Researcher: The target is the CdiI immunity protein domain-containing protein from Pseudomonas.

Target sequence: MSARFPALFQFLAGYFHEDWSCDHESEDDVVRSFVAESSPERISQVKDELQVVLRSIQSEEELQVFLFEEIGCSYYYPYAWPSGKAWLEHILSML

Starting binder sequence: SEEELLERLRAALDKALEKAAERFVEEYFESREESGEPINVKTLKAFAKKFIRGIIQEILDEHEVDVKTKEGKRARRMLYVAYYDHEWEAMQ

Co-folded model of the target and the binder:
Amino acid sequence: MSARFPALFQFLAGYFHEDWSCDHESEDDVVRSFVAESSPERISQVKDELQVVLRSIQSEEELQVFLFEEIGCSYYYPYAWPSGKAWLEHILSML
Amino acid sequence: SEEELLERLRAALDKALEKAAERFVEEYFESREESGEPINVKTLKAFAKKFIRGIIQEILDEHEVDVKTKEGKRARRMLYVAYYDHEWEAMQ
């Protein structure tokens, strides 16, 4: 599970950490911080792993299990996004 | 410098994590005994998030990091990143 996605795990669990909303104006601000602070190699690895996730996990239910239970991402995307796919594709466009 | 601070904070986290497993077990079971809540994966995961927030806050307080500043927010973010890097390696 997360063993297949080491860079994505660190990004989603670490940058969207338990206190992220105290530090950032929005979820997009979190992504911008990651891009500004990370090497091109690390950004590329997250991008590649994110693309694998989008191809591999087809249902919204499975994607929520992945993001909330397996990764432990502290951002609750349904407040602002119609689906996990929509949010993750948006992130991909920012990388 | 900010990089020197981050290095000191990372070292403090590494040291805290060397003893974290024993501290986690003690605090988790104590909290379950007090609350009567069940011991299972769900409550363990919820406690783990509270536990790491506590450790990170202790480190930030000890080093007098002001999390209202841009530098302090980054310091907190980098501690969480380092923690989850440690967690990923432990899962291997």

Modeller: All the structures and binding effects here are computed, not measured.

Researcher: Is predicted binding preserved, improved or reduced by R53G+R77F in the binder?

Modeller: Greatly reduced, so the starting binder remains the working design. R53, in helix 2, lies against target E18 and forms a salt bridge with D19. R77, in helix 3, rests on target Y15 and H17, hydrogen-bonds to H24 and pairs with E37. The variant has no reliable placement, plausibly because two positive charges facing acidic residues disappear together.

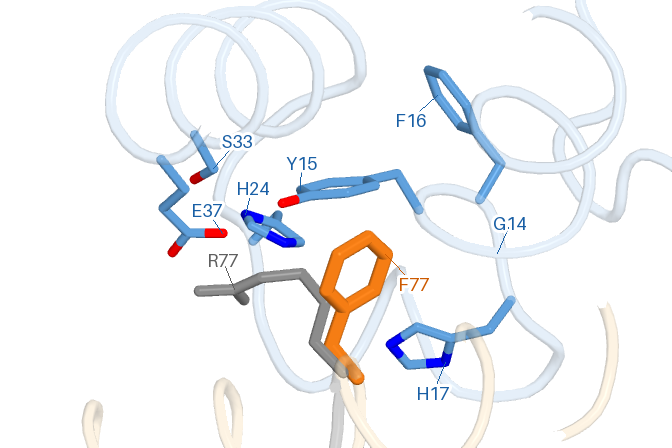
R77F, with the variant laid onto the earlier pose, near target Y15, H17, H24 and E37, showing the old side chain in gray, the new in orange and target residues in blue. These views use one predicted model apiece and draw its polar contacts as dashes; a bond that most other predictions lack is treated as absent in the text.

Researcher: Is K73E+R77N a predicted upgrade or downgrade?

Modeller: A downgrade, and it is dropped. In helix 3, E73 still touches target D23, but now sets acid against acid. N77 hydrogen-bonds to target H17, H24 and the D23 backbone, yet loses the E37 salt bridge. The binder shifts, gaining a salt bridge from its D85 to target R42 while its V81 leaves G14. The new contacts apparently cannot repay the lost charge matching.

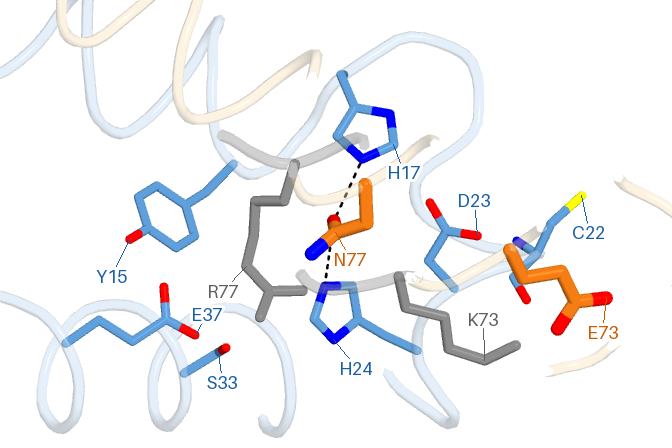
R77N and K73E near target H17, D23, H24 and E37.

Researcher: Going by the predictions, should L9K be avoided?

Modeller: No, it boosts predicted binding and enters the working design. Neither leucine nor lysine at this helix 1 position keeps in touch with the target. In helix 2, however, binder K45 takes over from K49 the salt bridge to target E18 and the hydrogen bond to the G72 backbone, while binder R53 stops leaning on E18. Any benefit seems indirect.

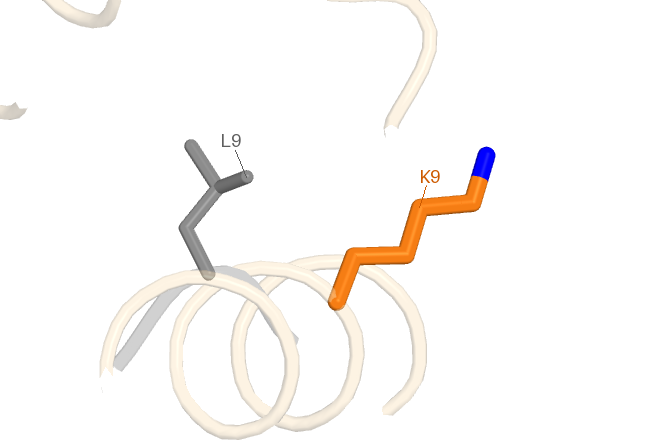
L9K, with the old binder laid onto the new pose and no target residue close enough to draw.

Researcher: Does A46K+K49L+E87Y weaken predicted binding?

Modeller: No, it strengthens it, and all three are kept. In helix 2, position 46 stays off the target, and L49 rests against target E18 as the lysine did. Having already given up its salt bridge, that position may need no charge. In helix 3, Y87 meets target F9 where glutamate touched M1, and binder R76 adds contact with target D23. The aromatic pairing could help, but the credit cannot be divided.

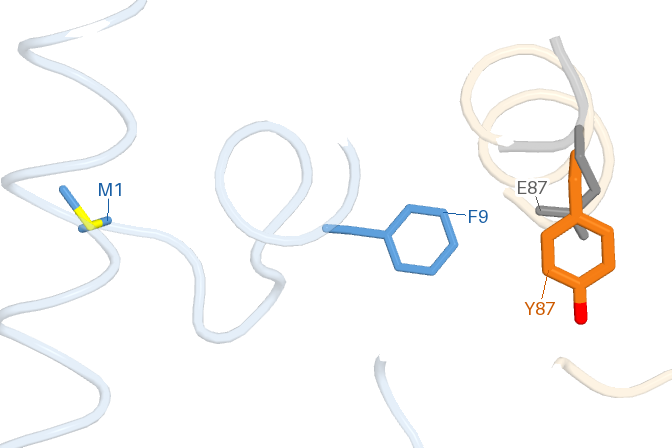
E87Y with target M1 and F9.

Researcher: Is Q92E predicted to improve on the working design?

Modeller: No, it is a step backward, so Q92 stays. This last residue of the binder makes no lasting target contact in either form. Binder Y80 loses some contact with target D19, but the contacts offer no clear explanation.

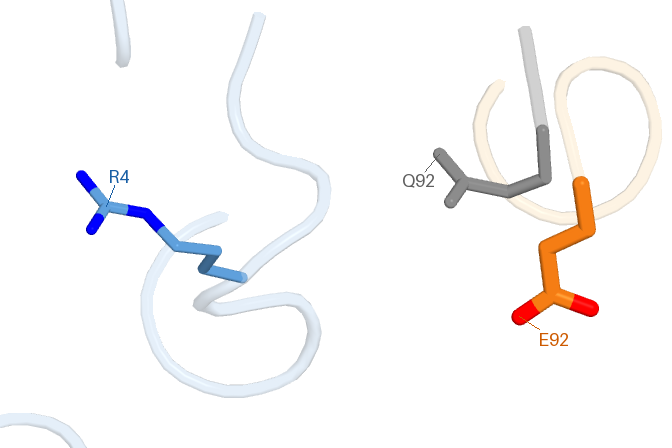
Q92E with target R4.

Researcher: With K45L+D85G, is modelled binding preserved, improved or reduced?

Modeller: Sharply reduced, and the pair is discarded. Binder K45 pairs with target E18 and hydrogen-bonds to S74 and the G72 backbone, none of which a leucine side chain can do. Binder D85, in helix 3, hydrogen-bonds to target Q10, and glycine removes that side chain and may loosen the helix. No dependable pose emerges, and either change could be responsible.

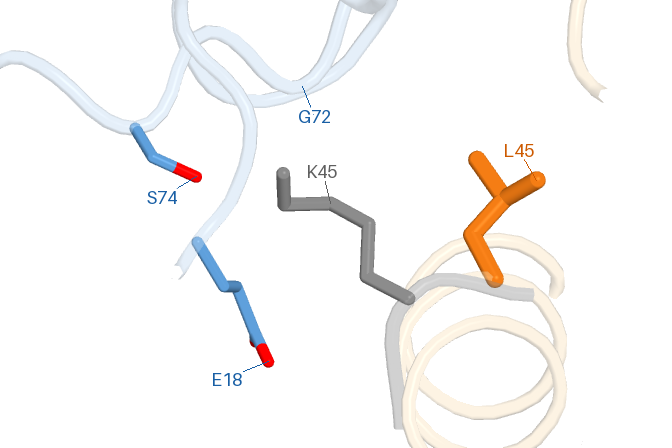
K45L with target E18, G72 and S74.

Researcher: Would I56L+D85S be an upgrade or a downgrade in predicted binding?

Modeller: An upgrade, and both join the working design. Position 56, in helix 2, has no persistent target contact before or after. S85 still touches target Q10 without aspartate's hydrogen bond, so that bond looks dispensable. Binder R77 also settles against target H24. Which change brings the gain is unresolved.

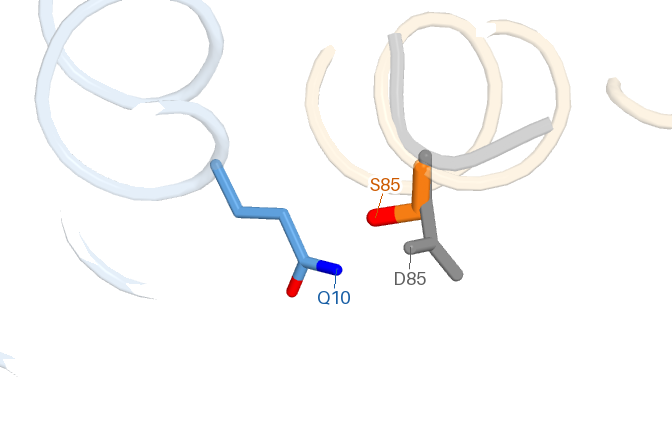
D85S with target Q10.

Researcher: Do the predictions argue for avoiding A48L+R77H?

Modeller: Yes, predicted binding drops steeply, and neither is kept. Position 48, in helix 2, only grazes target E18 either way. H77 retains target Y15, but loses H24 and S33 and holds E37 by a hydrogen bond instead of a salt bridge. Binder V41 gains contact with target I71. I suspect the histidine, which is shorter than arginine and mostly uncharged, though it is not changed alone.

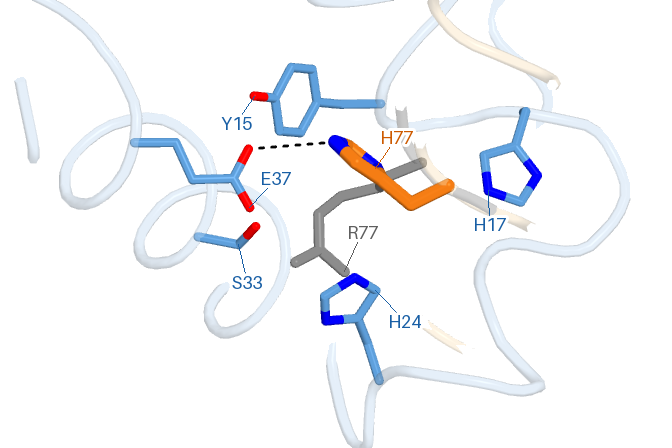
R77H with target Y15, H24, S33 and E37.

Researcher: Is F51Y expected to weaken binding?

Modeller: No, predicted binding looks unaffected, and the working design keeps F51. Neither ring at this helix 2 position engages the target, so the added hydroxyl has no evident partner there.

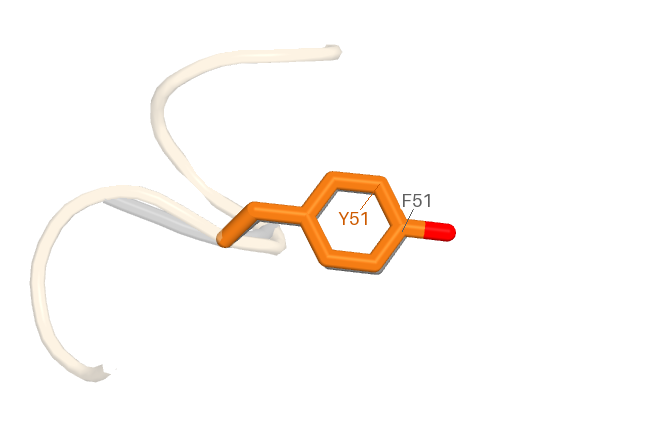
F51Y, with no target residue close enough to draw.

Researcher: Does R23E come out ahead of the working design in the predictions?

Modeller: No, roughly equal, so binder R23 stays. It sits in helix 1, clear of the target in both forms, which probably explains why even a charge reversal is tolerated.

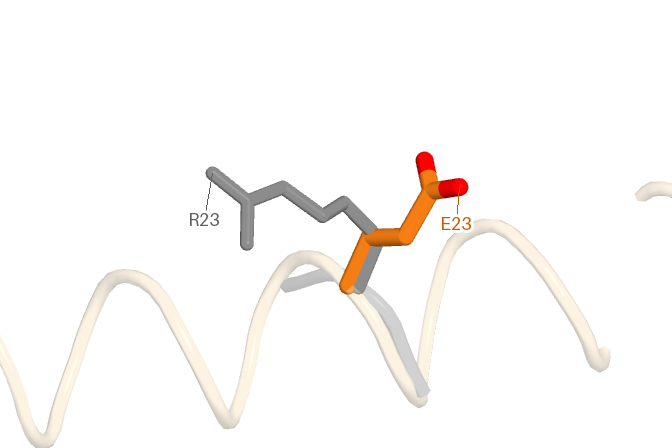
R23E, with no target residue near enough to show.

Researcher: Does K73R+R76Y+R77I preserve, improve or reduce computed binding?

Modeller: It reduces it severely and is set aside. In helix 3, K73 touches target D23, R76 lies against H17 and pairs with D23, and R77 pairs with E37. The variant cannot be placed with confidence. K73R conserves charge, but tyrosine and isoleucine cannot make salt bridges, so the lost arginines are the likelier cause.

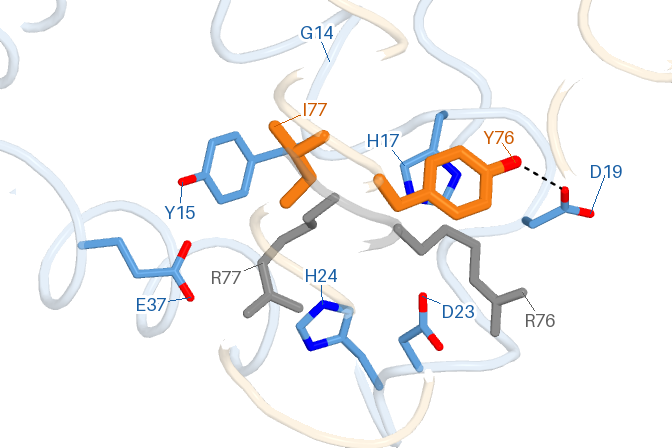
R77I and R76Y near target Y15, H17, D23, H24 and E37.

Researcher: Is the K73N+S85T variant an upgrade or a downgrade as modelled?

Modeller: A downgrade, leaving the working design as it is. N73 still meets target D23, and T85 still meets target Q10, so the contacts do not explain it. Losing a positive charge beside D23 may matter, as may threonine's branched side chain, which suits helices poorly.

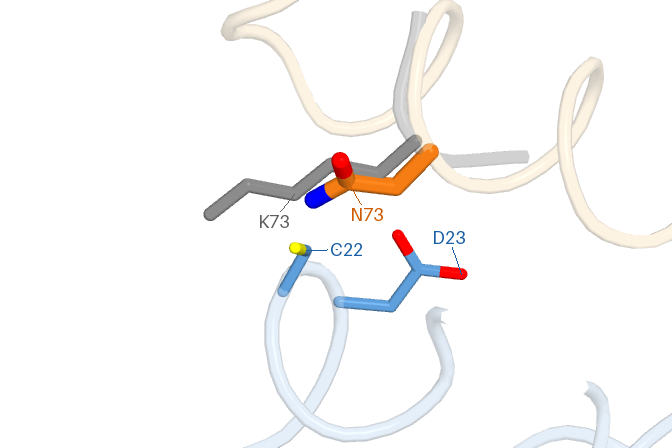
K73N with target C22 and D23.

Researcher: Should K73Y+M78H+S85L be avoided, on predicted binding?

Modeller: Yes, it is predicted to fall a long way, and none of these helix 3 changes is kept. Y73 and L85 still touch target D23 and Q10, respectively, while H78 loses methionine's faint contact with target Y15 and E37. Binder R76 gains contact with target D19. Bulky, uncharged side chains may suit D23 and Q10 poorly, but no single cause stands out.

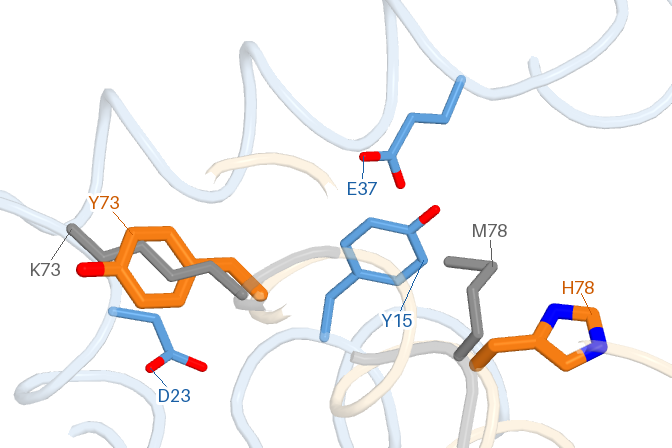
K73Y and M78H with target Y15, D23 and E37.

Researcher: Does Y80Q+W88L weaken binding in the models?

Modeller: Yes, drastically, so both helix 3 rings stay. Binder Y80 lies across target H17, E18 and D19 and hydrogen-bonds to D19, while binder W88 covers target P6 and F9. The variant finds no trustworthy pose. Glutamine and leucine presumably cannot supply the broad, flat surfaces that fit these patches.

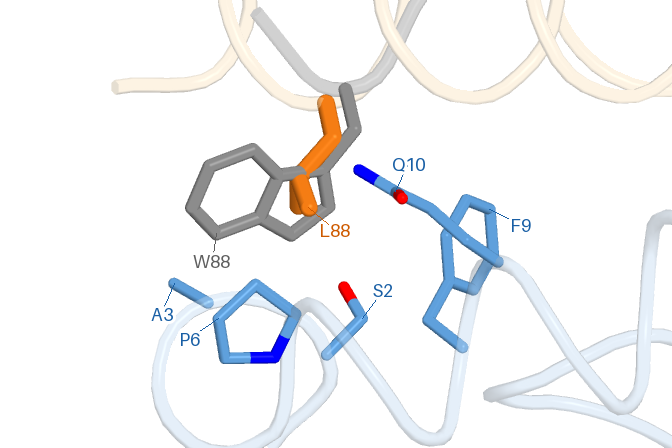
W88L near target P6, F9 and Q10.

Researcher: Is V41Y+W88F a predicted improvement on the working design?

Modeller: No, a large step backward, and it is dropped. In helix 2, V41 only brushes target F9 and the stretch from E69 to G72, whereas Y41 presses against F9, E70 and I71. F88 keeps tryptophan's partners, target P6 and F9. Tyrosine may crowd its site, or the smaller ring at 88 may cover too little. More contact does not guarantee a better prediction.

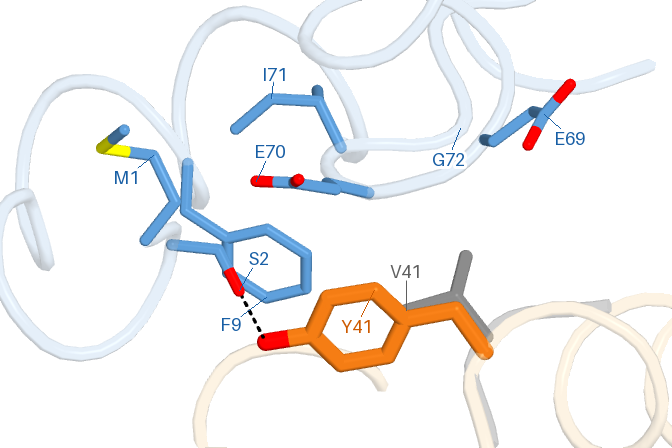
V41Y with target F9, E70 and I71.

Researcher: Is predicted binding preserved, improved or reduced after V41P+Y80F?

Modeller: Much reduced, so neither carries forward. P41 still skims target E69 to G72. F80 keeps target H17 and E18 but, lacking the hydroxyl, loses D19 and its hydrogen bond. Binder K45 also loses its salt bridge to target E18, and binder R77 no longer rests on H24. The missing hydroxyl could be the cause, as could proline disturbing helix 2 near K45.

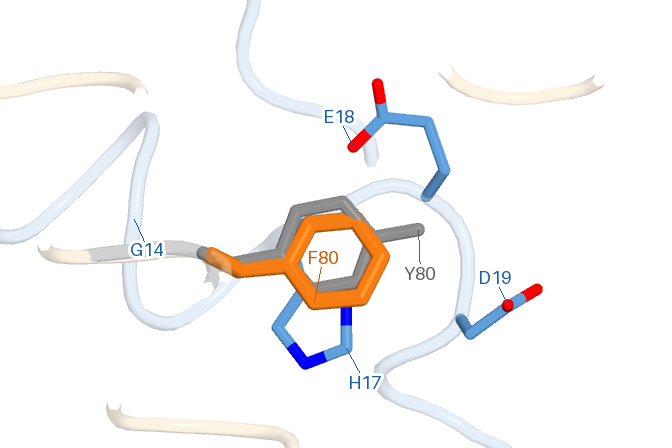
Y80F with target H17, E18 and D19.

Researcher: For predicted binding, is R76L+Y80R an upgrade or a downgrade?

Modeller: A major downgrade, with no credible pose, and it is discarded. Leucine cannot reproduce R76's salt bridge to target D23, and arginine removes the Y80 ring that spans target H17 to D19. Moving the positive charge one turn along the helix apparently does not replace those interactions.

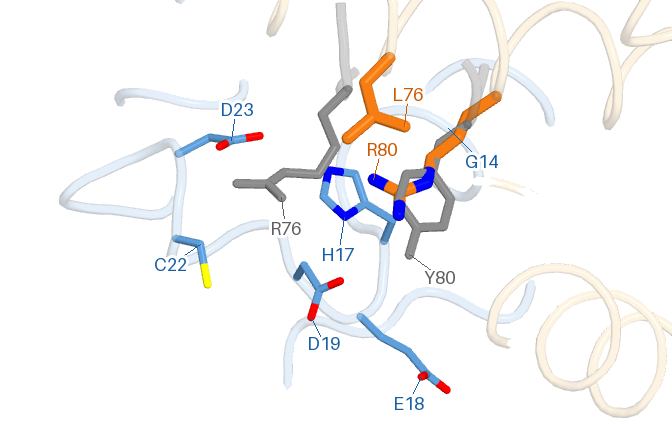
Y80R and R76L with target H17, E18, D19 and D23.

Researcher: Which design is best overall?

Modeller: The working design carrying L9K+A46K+K49L+I56L+D85S+E87Y. It is predicted to bind far better than the start, and its modelled interface is confident.

Final sequence: SEEELLERKRAALDKALEKAAERFVEEYFESREESGEPINVKTLKKFALKFIRGILQEILDEHEVDVKTKEGKRARRMLYVAYYSHYWEAMQ

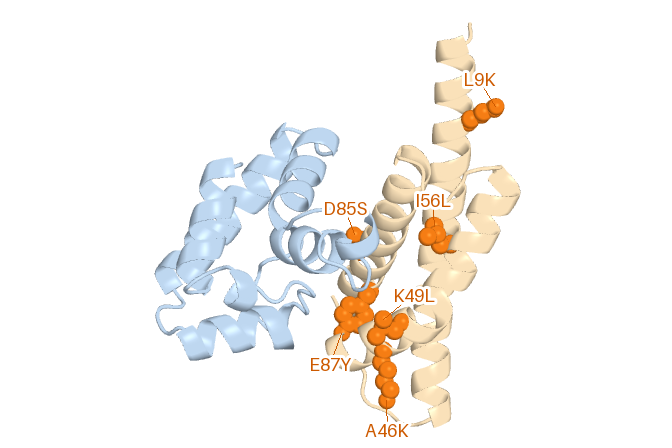
The final complex, with the target pale blue, the binder pale orange and side chains that differ from the start as orange spheres.

Researcher: What does this target want from a binder?

Modeller: The predictions favor long, positive side chains facing its acidic residues. Binder K45 pairs with target E18 and reaches G72 and S74, R53 pairs with D19, K73 and R76 meet D23, and R77 links H24 and E37.

They also favor aromatic rings along helix 3. Binder Y80 and Y84 offer both surface and hydrogen bonds, to target D19 and E18 respectively, with Y84 also resting on F9 and A13. Binder Y87 meets target F9, and W88 covers P6 and F9. Smaller side chains complete the fit, with binder V81 against target G14 and Y15, S85 beside Q10, and L49 against E18.

The predictions argue against removing those positive charges, replacing Y80 or W88, putting tyrosine or proline at 41, or using glycine, threonine or leucine at 85. Each of these comes with other changes, so individual blame is an inference. Away from the interface, R23E and F51Y look neutral, but K9 and Q92 are worth keeping, since even residues that stay off the target can shift predicted binding.